# Reading a nanobody interface on pantoate–beta-alanine ligase

The surface this nanobody covers has two parts: a strand at the very start of the target chain, and a neighbouring helix rich in charged side chains. The target is pantoate–beta-alanine ligase, possibly just one domain of it, from a Bacteroidetes endosymbiont of Geopemphigus sp. All structures and binding effects here are computed predictions, and none is an experimental finding.

Target sequence: MYIFYHISDHKAFLDPFHKISTRLVPTMGALHGAHLSLIEESKQQDDLTLCSIFVNPDQFDRKEDWMNYARFPEKDITFLESADCDTCFFVLCSGDLS

Starting nanobody (125 residues): QVQLVESGGGVVQPGRSLRLSCAASGSISSITAIGWYRQAPGKQRELVASIIISDGTTNYADSVKGRFTISRDNSKNTMYLQMNSLKPEDTAVYYCYANKHRPYAPYVLKAEKYWGQGTQVTVSS

Predicted complex (target, then binder):
Amino acid sequence: MYIFYHISDHKAFLDPFHKISTRLVPTMGALHGAHLSLIEESKQQDDLTLCSIFVNPDQFDRKEDWMNYARFPEKDITFLESADCDTCFFVLCSGDLS
Amino acid sequence: QVQLVESGGGVVQPGRSLRLSCAASGSISSITAIGWYRQAPGKQRELVASIIISDGTTNYADSVKGRFTISRDNSKNTMYLQMNSLKPEDTAVYYCYANKHRPYAPYVLKAEKYWGQGTQVTVSS
């Protein structure tokens, strides 16, 4: 699984895969069994399974905190890894990026 | 670059206990989660127990809750699975695993899963 802290890097990563099936599972974090079921369904039907996690920018005190990935919710990332999700990316809560 | 070595498997009678150990070596500073999977003959590999390294949160499969306890010795880079009240359905190869995050690009991580070779646990009368 690839983990993207910037949506622009995730878009660039997907660019060479524009001819394969992809599915986005949008989330607000705090992943649970319903999200797992959606990911497992996509893994059976699509070539790539993508998960977005919306985060509030106020959770980051400094720009270096973005580079220190240990401060992101490891529980949600570990949950996605156990489900064989292909990519995970964080989306700042601006209302238009889901 | 992460090596995992399991020990403590064996043949035991129902109702007995075993303690599995997993020693981690190599590039272990960025391990995010550790735990155990098992695979019984003709079945898919299943999660048994896990620990999230950052906060110590543990998770258990429903089939082992109350009987198995996962723990960690921070001083030895070793994880343990205490298996109490063993049942014939616990018979499987038990695999230690670790999740590790490595830099792929300035704001991109790659999550990788590492496996031990497995240790056989057989519960029979």

Numbering runs sequentially along each chain and follows no antibody scheme. At the outset, the binder's CDR3 loop pairs its backbone with the target's Met1, Ile3 and Tyr5, while all three CDRs reach the helix around target Glu74, Lys75 and Glu81.

Each variant is made from, and compared with, the working design, meaning the best so far. Substitutions are always in the binder, and the contact partners named are always the target's.

## 1. Ser30Arg and Thr32Leu

In CDR1, Ser30 has no lasting contact and Thr32 rests against the target's Glu74. Are Ser30Arg and Thr32Leu likely to hurt the interaction?

Yes, they are predicted to hurt it, so the starting design stays. The variant cannot be placed reliably on the target. Leucine may be too bulky beside the helix, but arginine could equally be responsible.

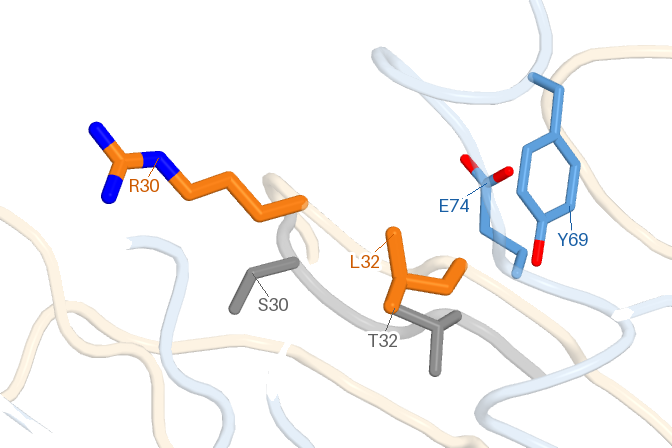
Thr32Leu and Ser30Arg near target Tyr69 and Glu74, with old side chains gray, new ones orange and target residues blue. These views use one predicted model apiece and draw its polar contacts as dashes; some don't hold up in repeat predictions, and the text doesn't count them.

## 2. Tyr97Arg and His101Arg

In CDR3, Tyr97 makes no steady contact, while His101 lies against target Ile3 and Ile77 and hydrogen-bonds to Glu81. Is a variant with Tyr97Arg and His101Arg worth synthesizing for tighter binding?

Probably so: predicted binding improves, and this becomes the working design. Arg97 forms a salt bridge with Asp84 and a hydrogen bond to the Glu81 backbone. Arg101 keeps the isoleucine contacts, bridges to Glu74 and Glu81, and hydrogen-bonds to Thr78. Long cationic side chains plausibly suit this acidic patch, though their separate contributions are unknown.

The binder also shifts. Its Tyr37 and Leu47 reach Ser82 and its Tyr107 meets Trp66, while its Ser54 loses a hydrogen bond to Glu74.

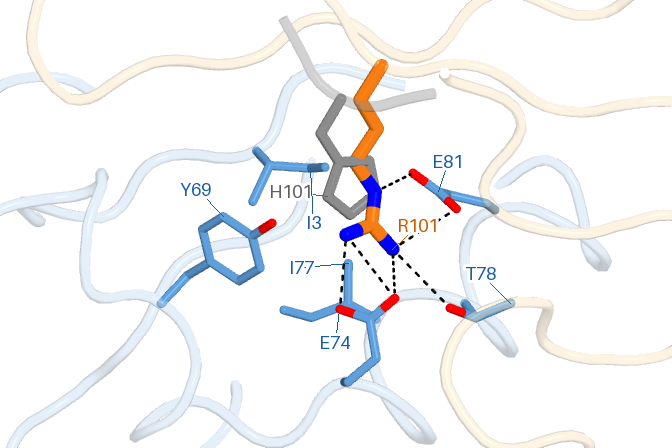
His101Arg with target Ile3, Tyr69, Glu74, Ile77, Thr78 and Glu81.

## 3. Tyr107His

Binder Tyr107 pairs its backbone with target Tyr5 and touches His6 and Trp66. Does Tyr107His affect binding?

It doesn't appear to in the prediction, and the working design keeps tyrosine. Histidine retains the Tyr5 and His6 contacts, trading Trp66 for a hydrogen bond to Tyr69. The backbone pairing may matter more than the choice of ring.

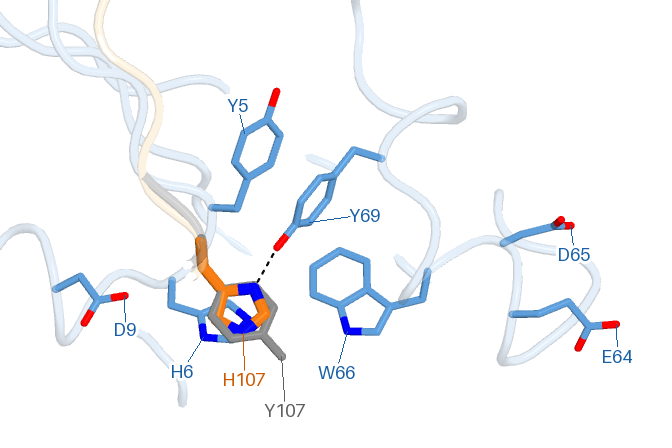
Tyr107His with target residues including Tyr5, His6, Trp66 and Tyr69.

## 4. Tyr104Leu and Tyr107Gln

Binder Tyr104 leans on target Tyr2, and Tyr107 contacts Tyr5, His6 and Trp66. Would you agree that Tyr104Leu with Tyr107Gln makes a better binder?

No, it is predicted to bind worse and is set aside. Leu104 still meets Tyr2, and Gln107 keeps everything but Trp66. Since variant 3 loses Trp66 without cost, the contacts explain little. Removing an aromatic ring at 104 may matter, but that change is not isolated.

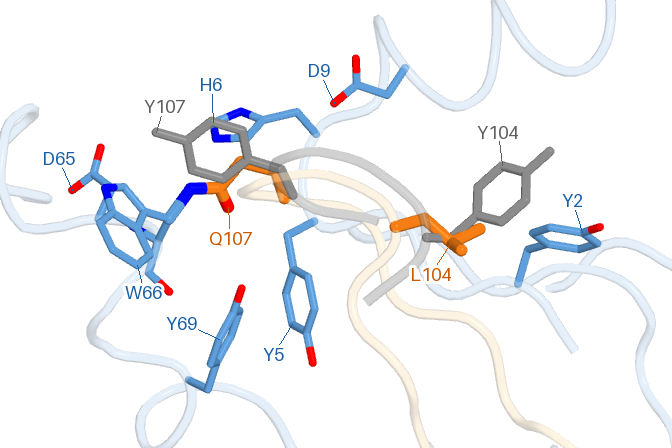
Tyr107Gln and Tyr104Leu with target residues including Tyr2, Tyr5, His6 and Trp66.

## 5. Arg101Lys

Binder Arg101 engages target Ile3, Glu74, Ile77, Thr78 and Glu81. With Arg101Lys, does the binder hold the target more or less avidly?

Far less avidly, by prediction, and arginine stays. No dependable binding arrangement emerges. Positive charge alone seems insufficient, perhaps because arginine's broad, flat guanidinium group can hydrogen-bond in more directions than lysine's amine.

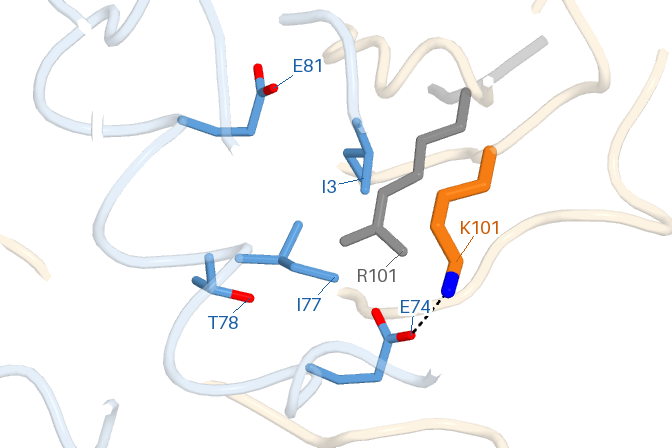
Arg101Lys with target Ile3, Glu74, Ile77, Thr78 and Glu81.

## 6. Thr32Val and Tyr107Pro

Binder Thr32 now only grazes target Glu81, while Tyr107 has its backbone bond to Tyr5 and its contacts with His6 and Trp66. Do Thr32Val and Tyr107Pro improve binding, or are they a liability?

Together they are a predicted liability, and neither is kept. Val32 brushes Thr78 and Glu81, and Pro107 touches only Tyr69. Proline has no backbone NH to donate, so broken pairing with Tyr5 is a likely cause, though valine may contribute.

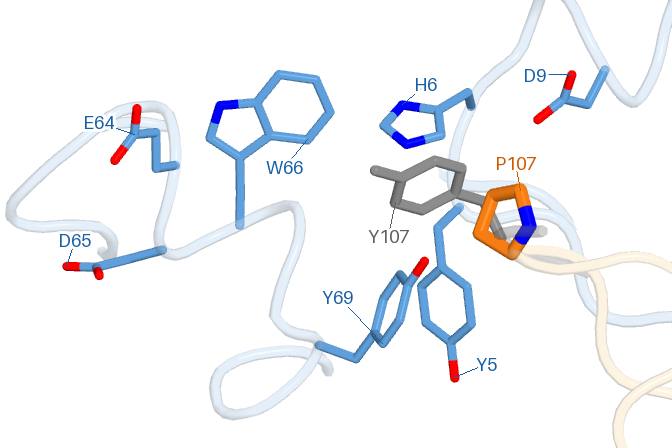
Tyr107Pro with target residues including Tyr5, His6, Trp66 and Tyr69.

## 7. Pro106Lys and Lys110Val

Binder Pro106 just reaches target Asp9, and Lys110 lies along Tyr2. Should we expect Pro106Lys and Lys110Val to harm the interaction?

No, predicted binding stays about the same, as does the working design. Lys106 makes a backbone hydrogen bond with Tyr69, and Val110 still meets Tyr2, suggesting that this contact needs no charge. Elsewhere, binder Tyr107 loses Trp66 and Ala111 loses its packing against Met1.

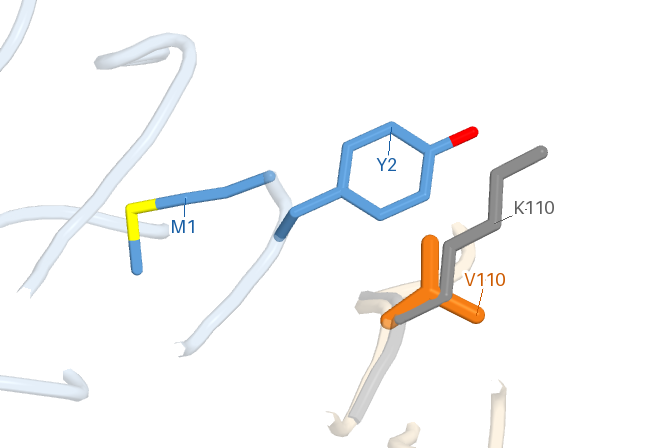
Lys110Val with target Met1 and Tyr2.

## 8. Ile52Leu and Leu109Asn

Ile52 in CDR2 touches target Lys75 and Thr78. Leu109 pairs its backbone with Ile3 and nestles against Ile3 and Tyr5. Is Ile52Leu with Leu109Asn worth making for a tighter grip?

Probably not: computed binding looks unchanged, and the pair is dropped. Both new residues keep the old contacts, and Asn109 adds a hydrogen bond to Tyr5. Binder Val108 gains Tyr2, while Arg101 and Tyr107 lose some packing. Position 109 seems to accept a polar side chain while its backbone stays paired.

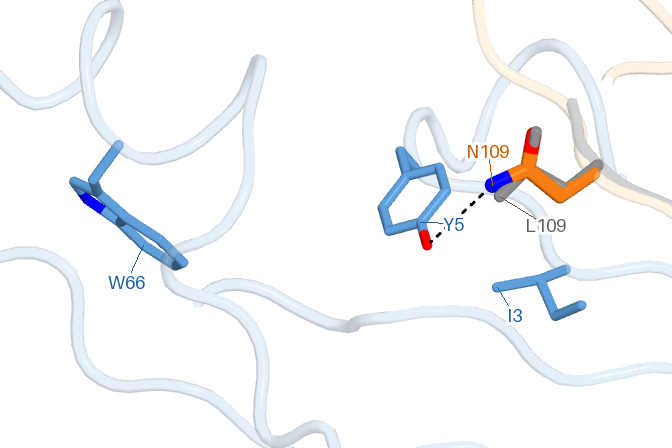
Leu109Asn with target Ile3, Tyr5 and Trp66.

## 9. Arg101Asn

Binder Arg101 spans target Ile3 and the helix, with salt bridges to Glu74 and Glu81. Does Arg101Asn change how well the binder binds?

It seems to: predicted binding weakens greatly, and arginine is retained. The model finds no convincing placement. Short, neutral asparagine presumably offers neither the reach nor the charge for this site.

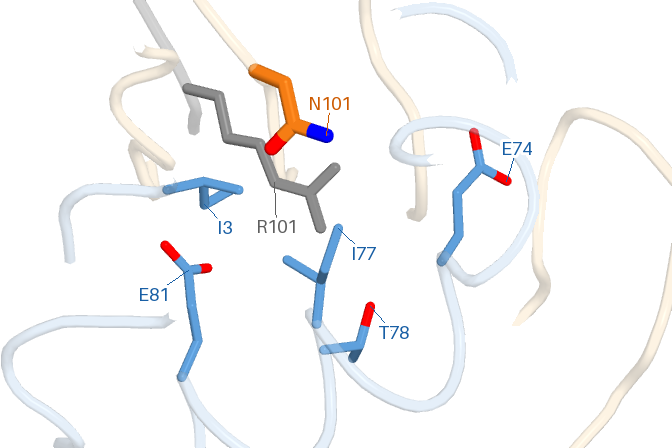
Arg101Asn with target Ile3, Glu74, Ile77, Thr78 and Glu81.

## 10. Thr57Gly and Leu109Ile

Binder Thr57 touches target Lys75, and Leu109 contacts Ile3 and Tyr5. Suppose someone claims that Thr57Gly with Leu109Ile binds better: do you agree?

The prediction says it is about equal, so the working design stands. Gly57 gives up Lys75, Ile109 reproduces leucine's contacts, and binder Tyr37 adds packing against Ser82. The threonine contact appears dispensable.

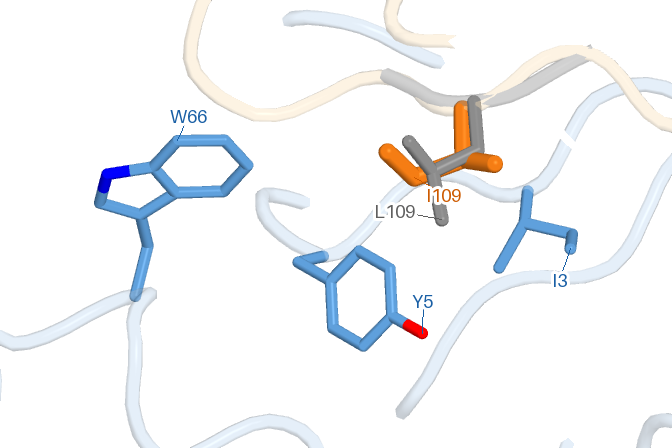
Leu109Ile with target Ile3, Tyr5 and Trp66.

## 11. Arg97Lys and Pro106Arg

Binder Arg97 holds target Asp84 and the Glu81 backbone, while Pro106 skims Asp9. Does the variant with Arg97Lys and Pro106Arg bind less avidly or more?

Less avidly, according to the model, so it is discarded. Lys97 has no steady partner, and Arg106 merely brushes Asp9 and Trp66. Binder Leu47 also loses Ser82, and Ile52 loses Lys75. Losing arginine's bonds at 97 is a plausible cause, though not separable from the change at 106.

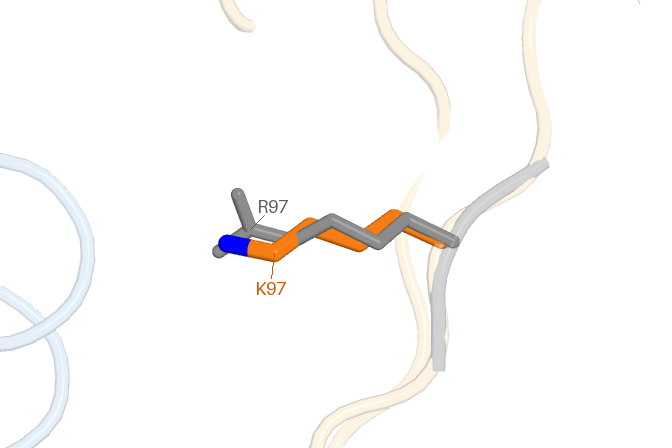
Arg97Lys, with the old binder overlaid on the new pose and no target residue near enough to draw.

## 12. Asn59Leu

Asn59 in CDR2 has no consistent contact with the target. Is Asn59Leu a help or a liability?

It helps predicted binding and enters the working design. Leu59 settles against target Phe79, and binder Ser50 gains a hydrogen bond to Ser82. Covering an aromatic ring with a hydrophobic side chain probably extends the interface usefully.

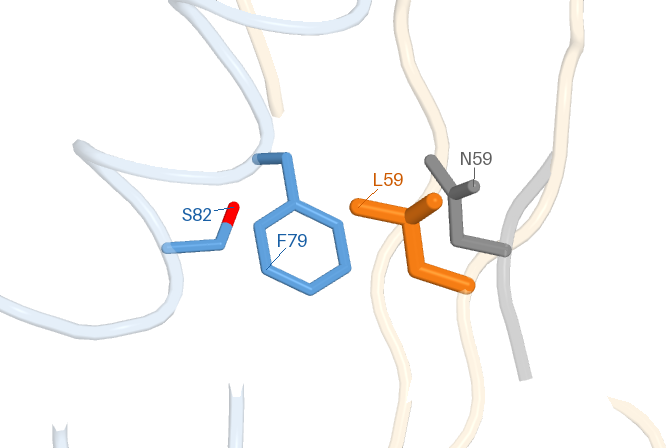
Asn59Leu with target Phe79 and Ser82.

## 13. Ile52Pro and Ala111Val

Binder Ile52 touches target Lys75 and Thr78. Ala111 pairs its backbone with Met1 and sits against Met1 and Glu81. Are Ile52Pro and Ala111Val likely to weaken the interaction?

No, they are predicted to strengthen it, and both are carried forward. Val111 keeps alanine's contacts and adds Ile3. Pro52 only grazes Thr78, and binder Leu47 loses Ser82. Valine may fill spare room between strand and helix, although proline could also help by stiffening CDR2.

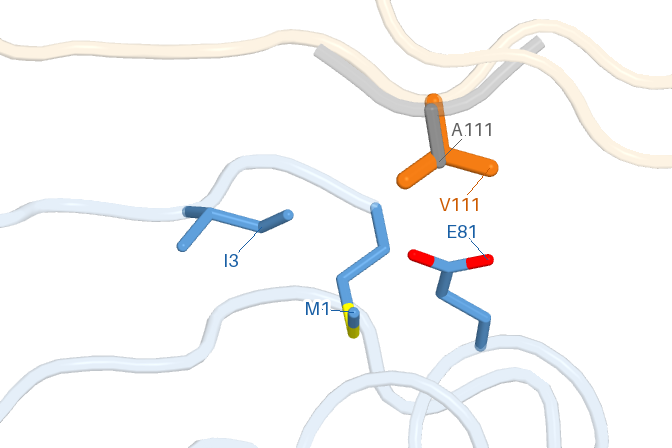
Ala111Val with target Met1, Ile3 and Glu81.

## 14. Arg101Lys and Tyr104Lys

Binder Arg101 still contacts target Ile3, Glu74, Ile77, Thr78 and Glu81, and Tyr104 rests on Tyr2. For tighter binding, is Arg101Lys with Tyr104Lys worth synthesizing?

No, it is expected to bind worse and is not adopted. Unlike in variant 5, Lys101 can be placed, keeping Ile3 and the salt bridges but losing Ile77 and Thr78. Lys104 scarcely reaches Tyr2. Either change could be costly, and the result again suggests that charge is only part of arginine's role.

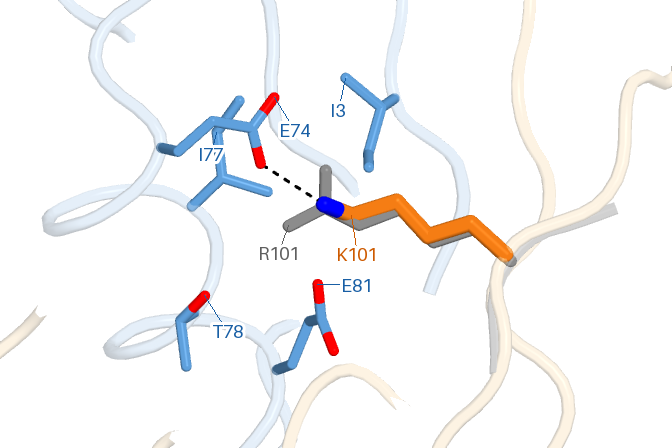
Arg101Lys with target Ile3, Glu74, Ile77, Thr78 and Glu81.

## 15. Tyr107Asp and Lys113Tyr

Binder Tyr107 pairs with target Tyr5 and now touches His6 and Met67, while Lys113 forms a salt bridge with Asp84. Do Tyr107Asp and Lys113Tyr affect binding?

Not appreciably in the model, so the working design is unchanged. Asp107 keeps the backbone pairing and hydrogen-bonds to His6, but loses Met67. Tyr113 trades its salt bridge for hydrogen bonds to the Met1 and Glu81 backbones. Binder Asn99 also bonds to Glu81, while Arg101 loses packing there. The gains and losses may cancel.

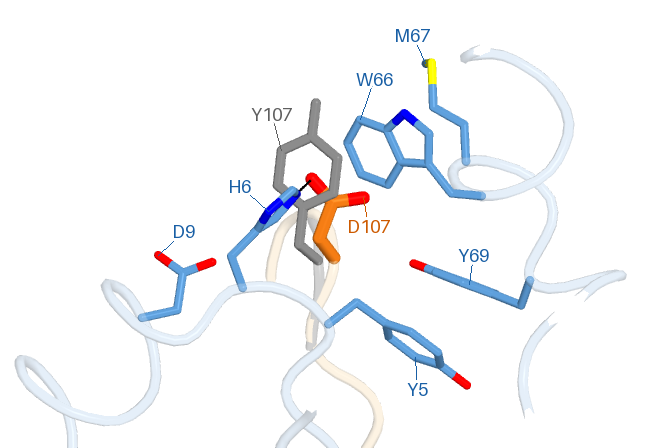
Tyr107Asp with target residues including Tyr5, His6, Met67 and Tyr69.

## 16. Asp55Arg and Arg97Met

Binder Asp55 forms a salt bridge with target Lys75, and Arg97 bonds to Asp84 and the Glu81 backbone. Would you agree that Asp55Arg with Arg97Met is the better binder?

No, its predicted binding is worse, and it is left behind. Arg55 makes only glancing contact with the like-charged Lys75, and Met97 finds no steady partner. Binder Lys113 gains contacts with Glu81 and Asp84, but Arg101 loses its Thr78 bond and Glu81 packing, and Leu47 loses Leu36. Each substitution removes a charge pairing, so both may contribute.

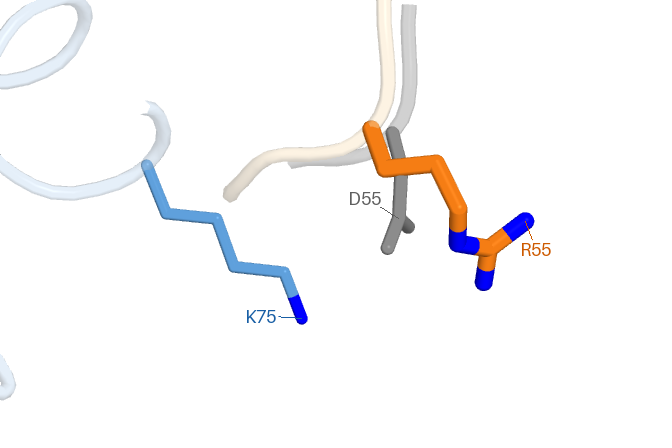
Asp55Arg with target Lys75.

## The best design and what the target wants

The best design is variant 13, which carries Ile52Pro, Asn59Leu, Tyr97Arg, His101Arg and Ala111Val. Its predicted binding is far better than the starting design's, and its modelled interface is moderately confident.

Final sequence: QVQLVESGGGVVQPGRSLRLSCAASGSISSITAIGWYRQAPGKQRELVASIPISDGTTLYADSVKGRFTISRDNSKNTMYLQMNSLKPEDTAVYYCRANKRRPYAPYVLKVEKYWGQGTQVTVSS

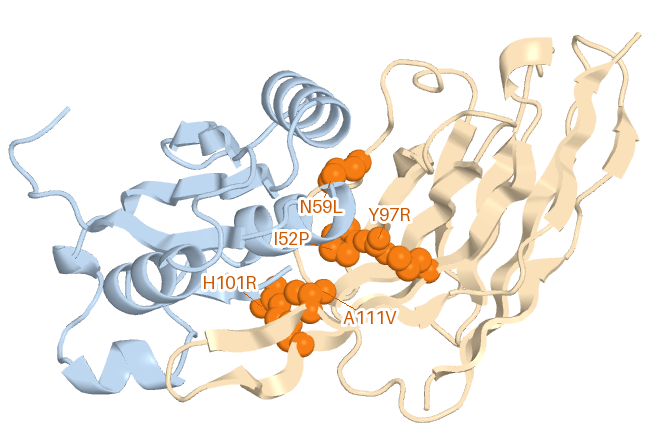
The final complex, with the target pale blue, the binder pale orange and side chains that differ from the start as orange spheres.

On the acidic helix, the predictions most clearly favor arginine at binder position 101, reaching target Glu74, Thr78 and Glu81 while lying against Ile3 and Ile77. They also favor arginine at 97 for Asp84 and aspartate at 55 for Lys75, though those positions are only tested alongside other changes.

Along the target's first strand, they favor backbone pairing from binder positions 107, 109 and 111. Side chains at 107, 109 and 110 have some latitude, while tyrosine at 104 looks worth keeping against target Tyr2. Hydrophobic contact is favored through leucine at 59 against Phe79, and possibly through valine at 111 against Ile3.

The predictions argue against lysine or asparagine at 101. With less certainty, they also discourage replacing Arg97, putting proline at 107, placing a positive charge opposite target Lys75, and enlarging binder residues 30 and 32 together.